Shaping a minibinder for a soapwort SCP domain protein

The target is an SCP domain-containing protein from Saponaria officinalis: MGWLHISIAIIYTMSILFKSSVCELTQDDKDILLKYHNRERANVLVPPLKWSKKLEKIAQISAKKCHAVGSGRNGPYGENLAGYDVVNAWHLTKIWGFQRIYYNCAQNKCVDGPCSDYVQIVWRNTTLVGCASAICNGHVETPFFACEYYPPGRIPGQRPY

The starting binder has 63 residues: MVKPYLYIIEEEDYYKLIAIFKDEDGNVLYEEFVPVKKENLSLKIIKKFKKFAEEEYEYSLKE

Predicted starting complex, target first:
């Protein structure tokens, strides 16, 4: 009788503890992310972003959902997501930075591949960014990342720069 | 200019494009890798990846 109750309680508490594990970005990770955002923006003559702790907190909620394709944002924020093939913050900057090869400036559209993350990164009217990461399904080597942006970019009919 | 060695590795759902920059003795100076969806891979994209990697290497020298 008591043995069965003890076993159930141990399993339940272990599940709760593991479910809430979150891999936080270090200050160095945040600095790398902001620097690379602002390098891409400087290359197209767009003012730099500032880091927002409010957006960081929103990004943490989004990253914990562990979905590479967002179900949409209920707030007034832009959002970039990445996971499963990303090993760290430095690599993330290369994945999103590489999207610049897909952006056709003259046509204001993506050609030969996706560029929506890049378009948000260089969006002139966006002034704030905040990012976070999470461990999804025990994949500690490939964390999931989210960045939130305000004001939101990718407004239909408008150019990023 | 140091030119990269280019590699393509097939993964389950994407290709991994890799550029490795080496000195004359074969020491790795810089490496770069990105995923590309299999439907997007082409010779055009490989050439653009090479140029991207060269630009990123040049940025690394300024740091």
């Amino acid at each position: 009788m008591g043995w069965l109750h003890i076993s159930i309680a141990i399993i339940y508490t272990m599940s709760i503890l593991f479910k809430s594990s979150v891999c936080e970005l270090t200050q160095d990770d945040k600095d790398i992310l902001l620097k690379y955002h602002n390098r891409e923006r400087a290359n197209v003559l767009v003012p730099p972003l500032k880091w927002s702790k409010k957006l960081e907190k929103i990004a943490q909620i989004s990253a914990k959902k562990c979905h590479a394709v967002g179900s949409g944002r209920n707030g007034p924020y832009g959002e970039n997501l990445a996971g499963y093939d990303v090993v760290n913050a430095w690599h993330l900057t290369k994945i999103w930075g590489f999207q610049r090869i897909y952006y056709n400036c003259a046509q204001n559209k993506c050609v030969d591949g996706p560029c929506s993350d890049y378009v948000q990164i260089v969006w002139r009217n966006t002034t704030l960014v905040g990012c976070a990461s999470a461990i999804c399904n025990g994949h500690v080597e490939t964390p999931f990342f989210a960045c939130e942006y305000y004001p939101p970019g990718r407004i239909p009919g408008q150019r990023p720069y | 200019m140091v030119k990269p060695y280019l590699y393509i590795i097939e993964e389950e759902d994407y290709y991994k494009l890799i550029a490795i920059f080496k000195d004359e003795d074969g020491n790795v100076l810089y490496e770069e890798f990105v995923p590309v969806k299999k439907e997007n891979l082409s010779l055009k994209i490989i050439k653009k990846f090479k140029k991207f990697a060269e630009e990123e290497y040049e940025y690394s020298l300024k740091e």

The site is mostly helical, with the target's Lys35, Tyr36, Arg39 and Glu40 in one stretch and Trp90 through Tyr102 in another, flanked by loop residues Asp85 and Asp112. The binder meets it mainly with its third strand and its helix. All structures and outcomes here are model predictions, and experiments might tell a different story. Each design is built on the current lead and compared with it.

1. What does Y7D/Y59W do to the starting binder? Tyr7 has no steady target contact, while helix residue Tyr59 rests on the target's Arg39 and hydrogen-bonds to its Asn43. Prediction: The pair is beneficial and becomes the current lead. Trp59 lies against target Tyr36 and Arg39, and Asp7 stays out of contact. The broader ring may explain the gain, though neither substitution is tested alone.

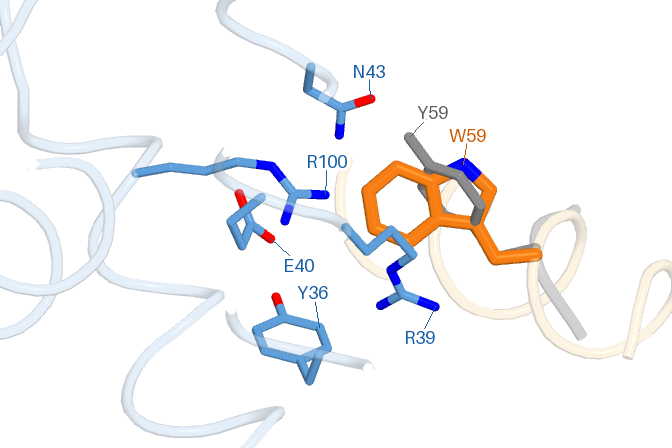
Y59W beside target Tyr36, Arg39 and Asn43, with the old side chain gray, the new one orange and target residues blue. Here and below, any dashes link polar atoms that lie close in one sampled model; some don't hold up in repeat predictions, and the text doesn't count them.

2. How does F33M/E55I fare? Strand residue Phe33 touches the target's Val87 and His91, with a backbone hydrogen bond to the latter. On the helix, Glu55 forms a salt bridge with target Arg100. Prediction: Binding is far weaker, and no reliable complex emerges. Losing the salt bridge or the ring could be responsible.

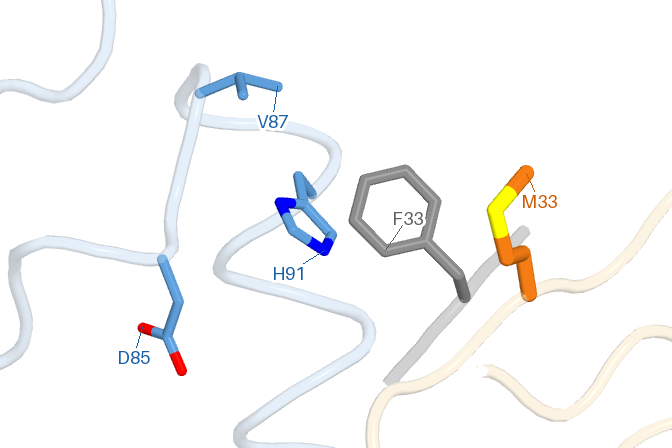
F33M near target Asp85, Val87 and His91.

3. What about P35D/F49L? Strand residue Pro35 sits against the target's Asp85 and Ile95, and helix residue Phe49 against its Phe98. Prediction: This design ranks far lower, with its placement uncertain. Asp35 might repel the target's Asp85, and leucine might cover the phenyl ring less well, but the effects cannot be separated.

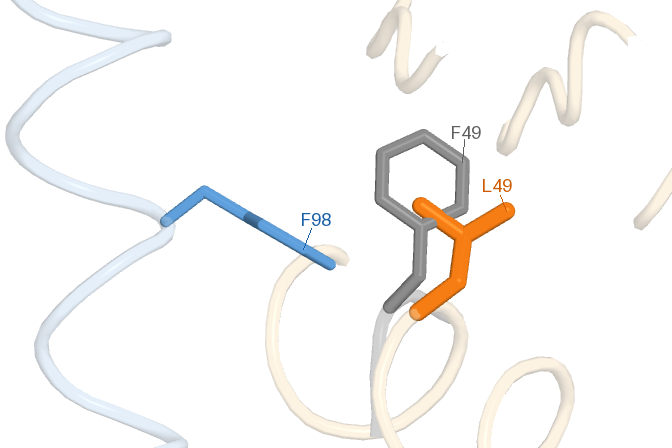
F49L beside target Phe98.

4. What happens with P35N alone? This replaces the proline touching target Asp85 and Ile95 with an uncharged amide. Prediction: It is strongly deleterious, leaving no trustworthy binding mode. Added negative charge is therefore not required for a loss here. Asparagine may supply neither proline's rigidity nor enough nonpolar surface.

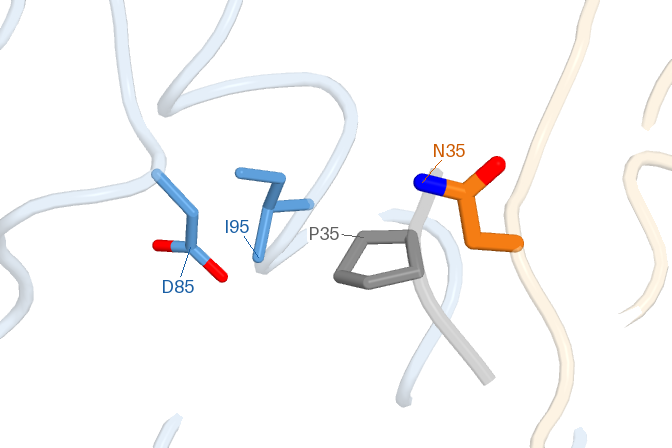
P35N near target Asp85 and Ile95.

5. How does E56Y affect the helix? Glu56 forms salt bridges with the target's Arg39, Lys94 and Arg100, while lying near the like-charged Glu40. Prediction: The design binds much worse. Tyr56 touches target Tyr36 and Lys94 and hydrogen-bonds to Glu40, but these contacts apparently cannot replace a carboxylate amid positive charges.

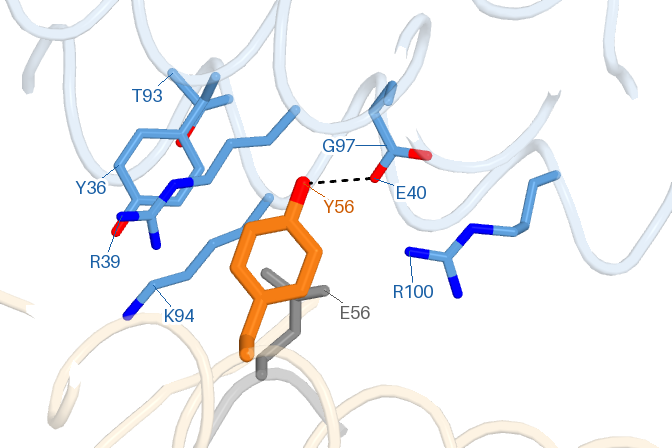
E56Y among target Tyr36, Arg39, Glu40, Lys94 and Arg100.

6. What follows from V34E? Strand residue Val34 nestles against the target's Lys94 and Phe98. Prediction: The substitution is highly damaging, and the binder cannot be placed with confidence. Despite the nearby lysine, burying a charge beside a phenyl ring is probably costly.

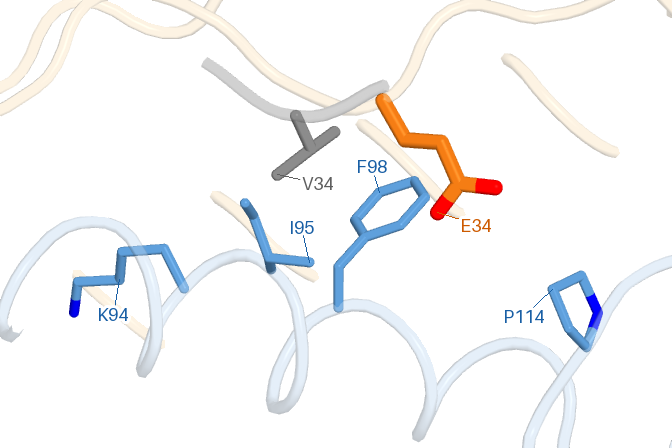
V34E near target Lys94, Ile95 and Phe98.

7. And V36W? The binder's Val36, further along the strand, also touches target Phe98. Prediction: Binding is much weaker. Trp36 still reaches that ring, but the binder shifts and its Tyr30 loses hold of target Trp90 and Lys94. The extra bulk seems to push the strand out of place.

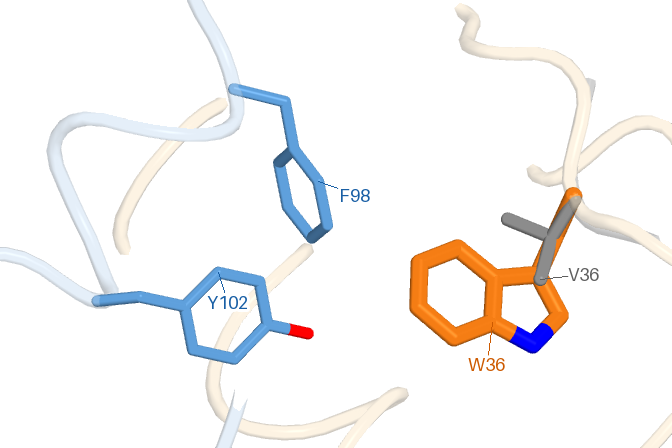
V36W near target Phe98 and Tyr102, with the old binder overlaid on the new pose.

8. Where does Y30R/V34W land? Strand residue Tyr30 leans on the target's Trp90 and hydrogen-bonds to its Lys94, while Val34 touches its Lys94 and Phe98. Prediction: It ranks far below the current lead. Arg30 only grazes Trp90. Trp34 keeps valine's partners and bonds to the Lys94 backbone, but binder Phe33 loses its backbone bond to target His91. Crowding, the missing tyrosine ring, or both may be responsible.

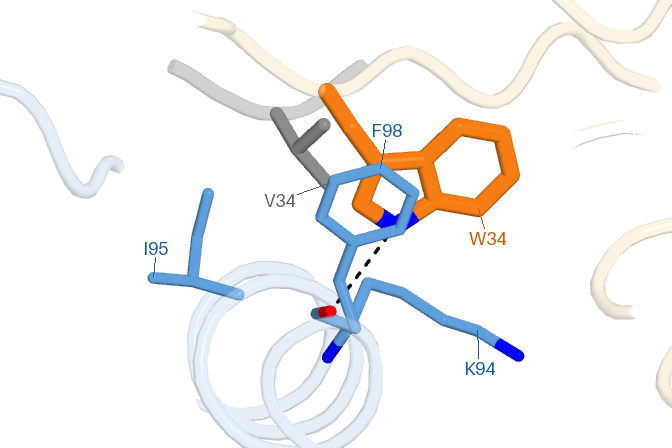
V34W beside target Lys94, Ile95 and Phe98.

9. What does E32F do? In the current lead, strand residue Glu32 lies against the target's Trp90. Prediction: The substitution is advantageous and is carried forward. Phe32 contacts both Trp90 and Lys94 of the target. A phenyl ring likely suits the indole and the lysine's hydrocarbon stem better than a carboxylate does.

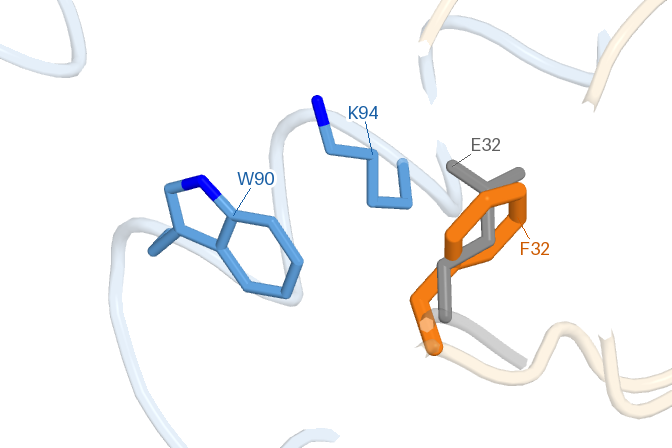
E32F beside target Trp90 and Lys94, with the old binder overlaid on the new pose.

10. What is the effect of Y30F? It removes the hydroxyl through which Tyr30, resting on target Trp90, bonds to target Lys94. Prediction: The change is neutral and is not adopted. The binder shifts and the bond disappears, but Phe30 stays on Trp90, suggesting that the hydroxyl adds little.

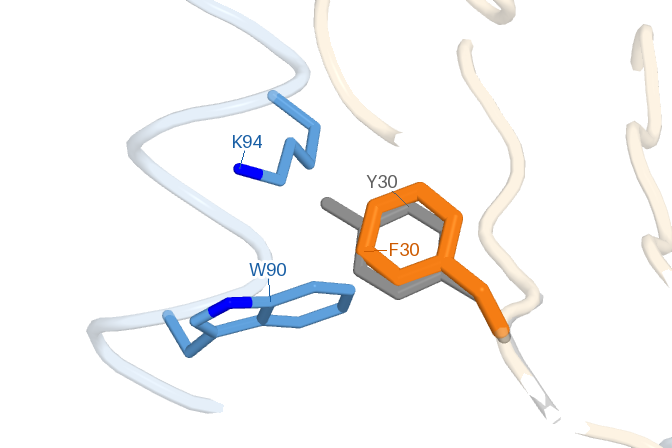
Y30F beside target Trp90 and Lys94, with the old binder overlaid on the new pose.

11. How does E56Y fare with Phe32 in place? Glu56 still pairs with the target's Arg39, Lys94 and Arg100. Prediction: Binding is again far weaker. Tyr56 now touches only Lys94. The salt bridges vanish in both backgrounds, making their loss the likeliest cause.

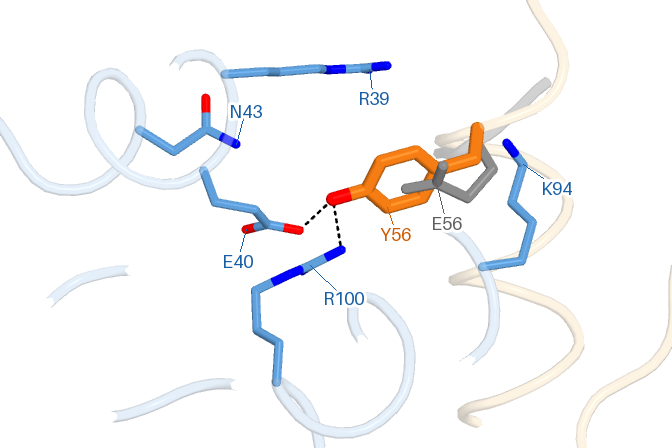
E56Y near target Arg39, Glu40, Lys94 and Arg100.

12. What comes of F33K/P35H? Phe33 meets the target's His91 through side chain and backbone, and Pro35 touches its Asp85 and Ile95. Prediction: The pair is strongly deleterious. Lys33 keeps only the backbone bond, while His35 hydrogen-bonds to Asp85 but leaves Ile95. Reduced nonpolar contact may contribute, though neither substitution can be singled out.

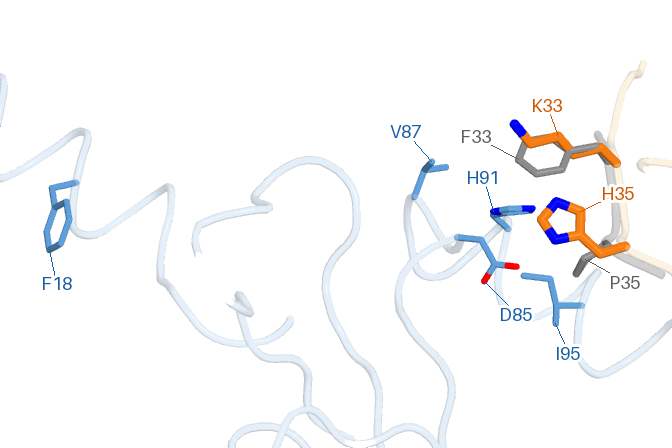
F33K/P35H near target Asp85, His91 and Ile95.

13. What about E11K/Y30F? Loop residue Glu11 has no steady partner on the target, whereas Tyr30 contacts its Trp90 and Lys94. Prediction: The design ranks about level, so the current lead stays. Lys11 finds no steady partner either, and Phe30 again keeps only Trp90 as the binder shifts. Reversing this loop charge seems to matter little.

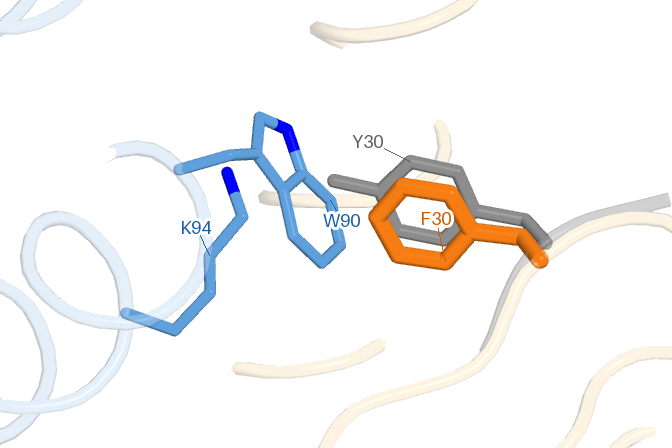
Y30F beside target Trp90 and Lys94.

14. How does E63Q affect the binder's tail? Terminal Glu63 rests against the target's Lys35, without a salt bridge in the current lead. Prediction: This design binds better and takes over as the current lead. Gln63 hydrogen-bonds to that lysine. Binder Glu55 gains a backbone hydrogen bond with target Arg39, and Glu56 a hydrogen bond with target Tyr36, so the helix may be better seated.

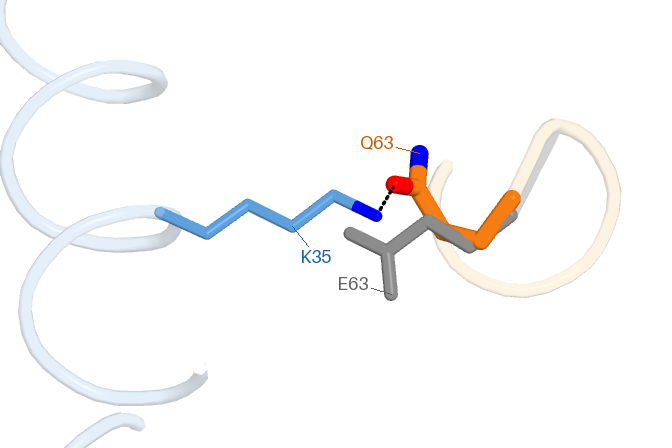
E63Q beside target Lys35, with the old binder overlaid on the new pose.

15. What does Y5F/W59Y do? Tyr5, in the first strand, makes no lasting target contact, while Trp59 now covers the target's Lys35, Tyr36 and Arg39. Prediction: The pair is neutral and is not kept. Phe5 stays clear of the target, and Tyr59 retains tryptophan's partners, although binder Glu56 loses target Tyr36. Either ring appears adequate here, which cautions against crediting the first design's gain to tryptophan alone.

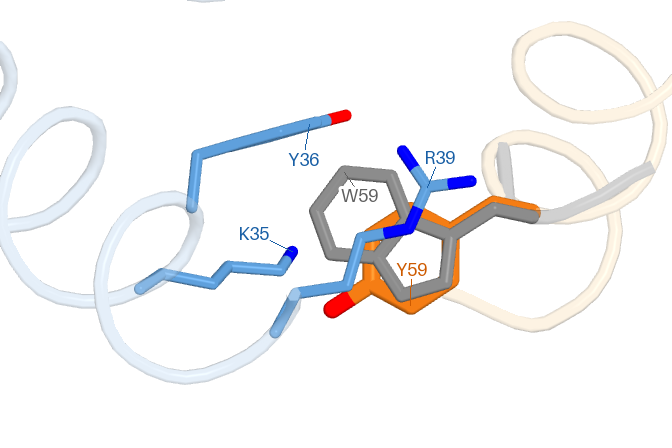
W59Y against target Lys35, Tyr36 and Arg39.

16. How does F32L/F33S compare? Phe32 touches the target's Trp90 and Lys94, and Phe33 its His91. Prediction: Both are tolerated together, with no gain, and the current lead stands. Leu32 keeps the same partners, while Ser33 preserves the backbone bond and adds a side-chain hydrogen bond to His91. Nonpolar character may suffice at 32, and a polar contact may offset the lost ring at 33.

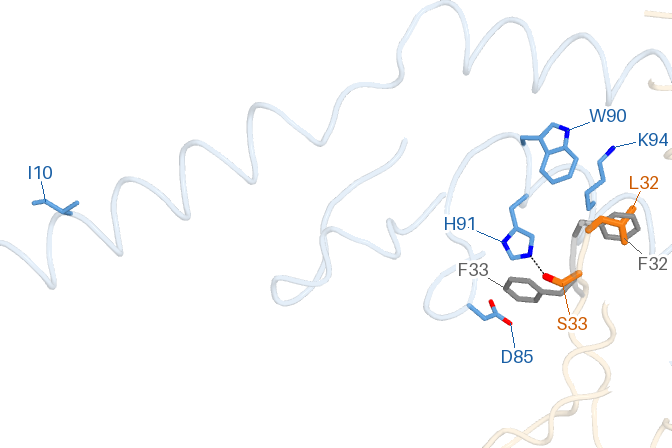
F32L/F33S near target Trp90, His91 and Lys94.

17. What happens with P35R? In the current lead, Pro35 touches only the target's Ile95. Prediction: Binding is essentially unchanged, and proline stays. Arg35 lies against target Asp85 instead, without a salt bridge. Its long, positive side chain may compensate where the other replacements do not, but the background differs too, and the contacts leave the question open.

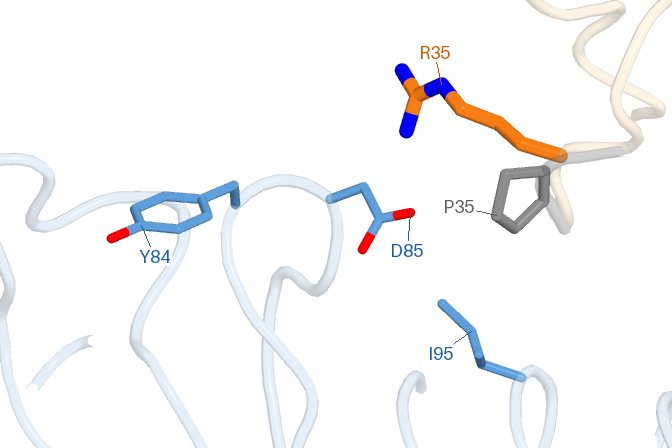
P35R near target Tyr84, Asp85 and Ile95.

18. What is the effect of F52Y? Helix residue Phe52 sits among the target's Lys94, Gly97, Phe98 and Arg100. Prediction: It is neutral and is not carried forward. Tyr52 keeps those neighbors and hydrogen-bonds to the backbone of Lys94 and Phe98. Meanwhile binder Glu55 and Glu56 lose their hydrogen bonds with target Arg39 and Tyr36, perhaps canceling the gain.

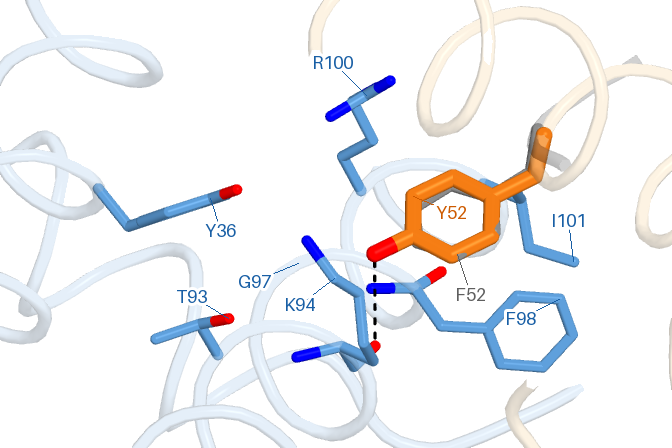
F52Y among target Lys94, Gly97, Phe98 and Arg100.

The best overall is design 14, which carries Y7D/E32F/Y59W/E63Q and is predicted to bind far better than the start, with a confidently modelled interface: MVKPYLDIIEEEDYYKLIAIFKDEDGNVLYEFFVPVKKENLSLKIIKKFKKFAEEEYEWSLKQ

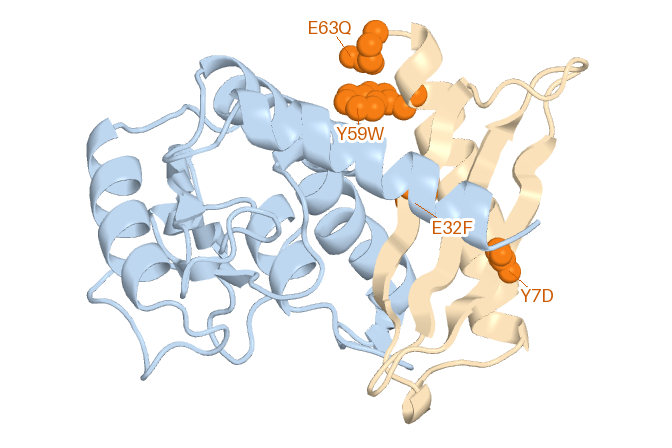
The final complex, with the target pale blue, the binder pale orange and side chains that differ from the start as orange spheres.

For this target, the predictions favor a snug nonpolar core around its Phe98, formed by the binder's Val34, Val36, Phe49 and an aromatic ring at 52. Along the strand, they favor a ring at binder position 30 and a hydrophobic side chain at 32 against target Trp90. Position 33 keeps a backbone bond to target His91, and position 35 does best with proline or arginine.

On the helix, they favor Glu56 amid the target's Arg39, Lys94 and Arg100, an aromatic residue at 59 over its Tyr36 and Arg39, and glutamine at 63 beside its Lys35. Binder Glu55, Lys44, Ile45 and Lys48 also make contacts, though none is tested alone.

The predictions argue against negative charge at binder position 34, tryptophan at 36, asparagine at 35 and trading Glu56 for tyrosine. Extra hydrogen bonds do not by themselves improve predicted binding, especially when they displace existing packing or salt bridges.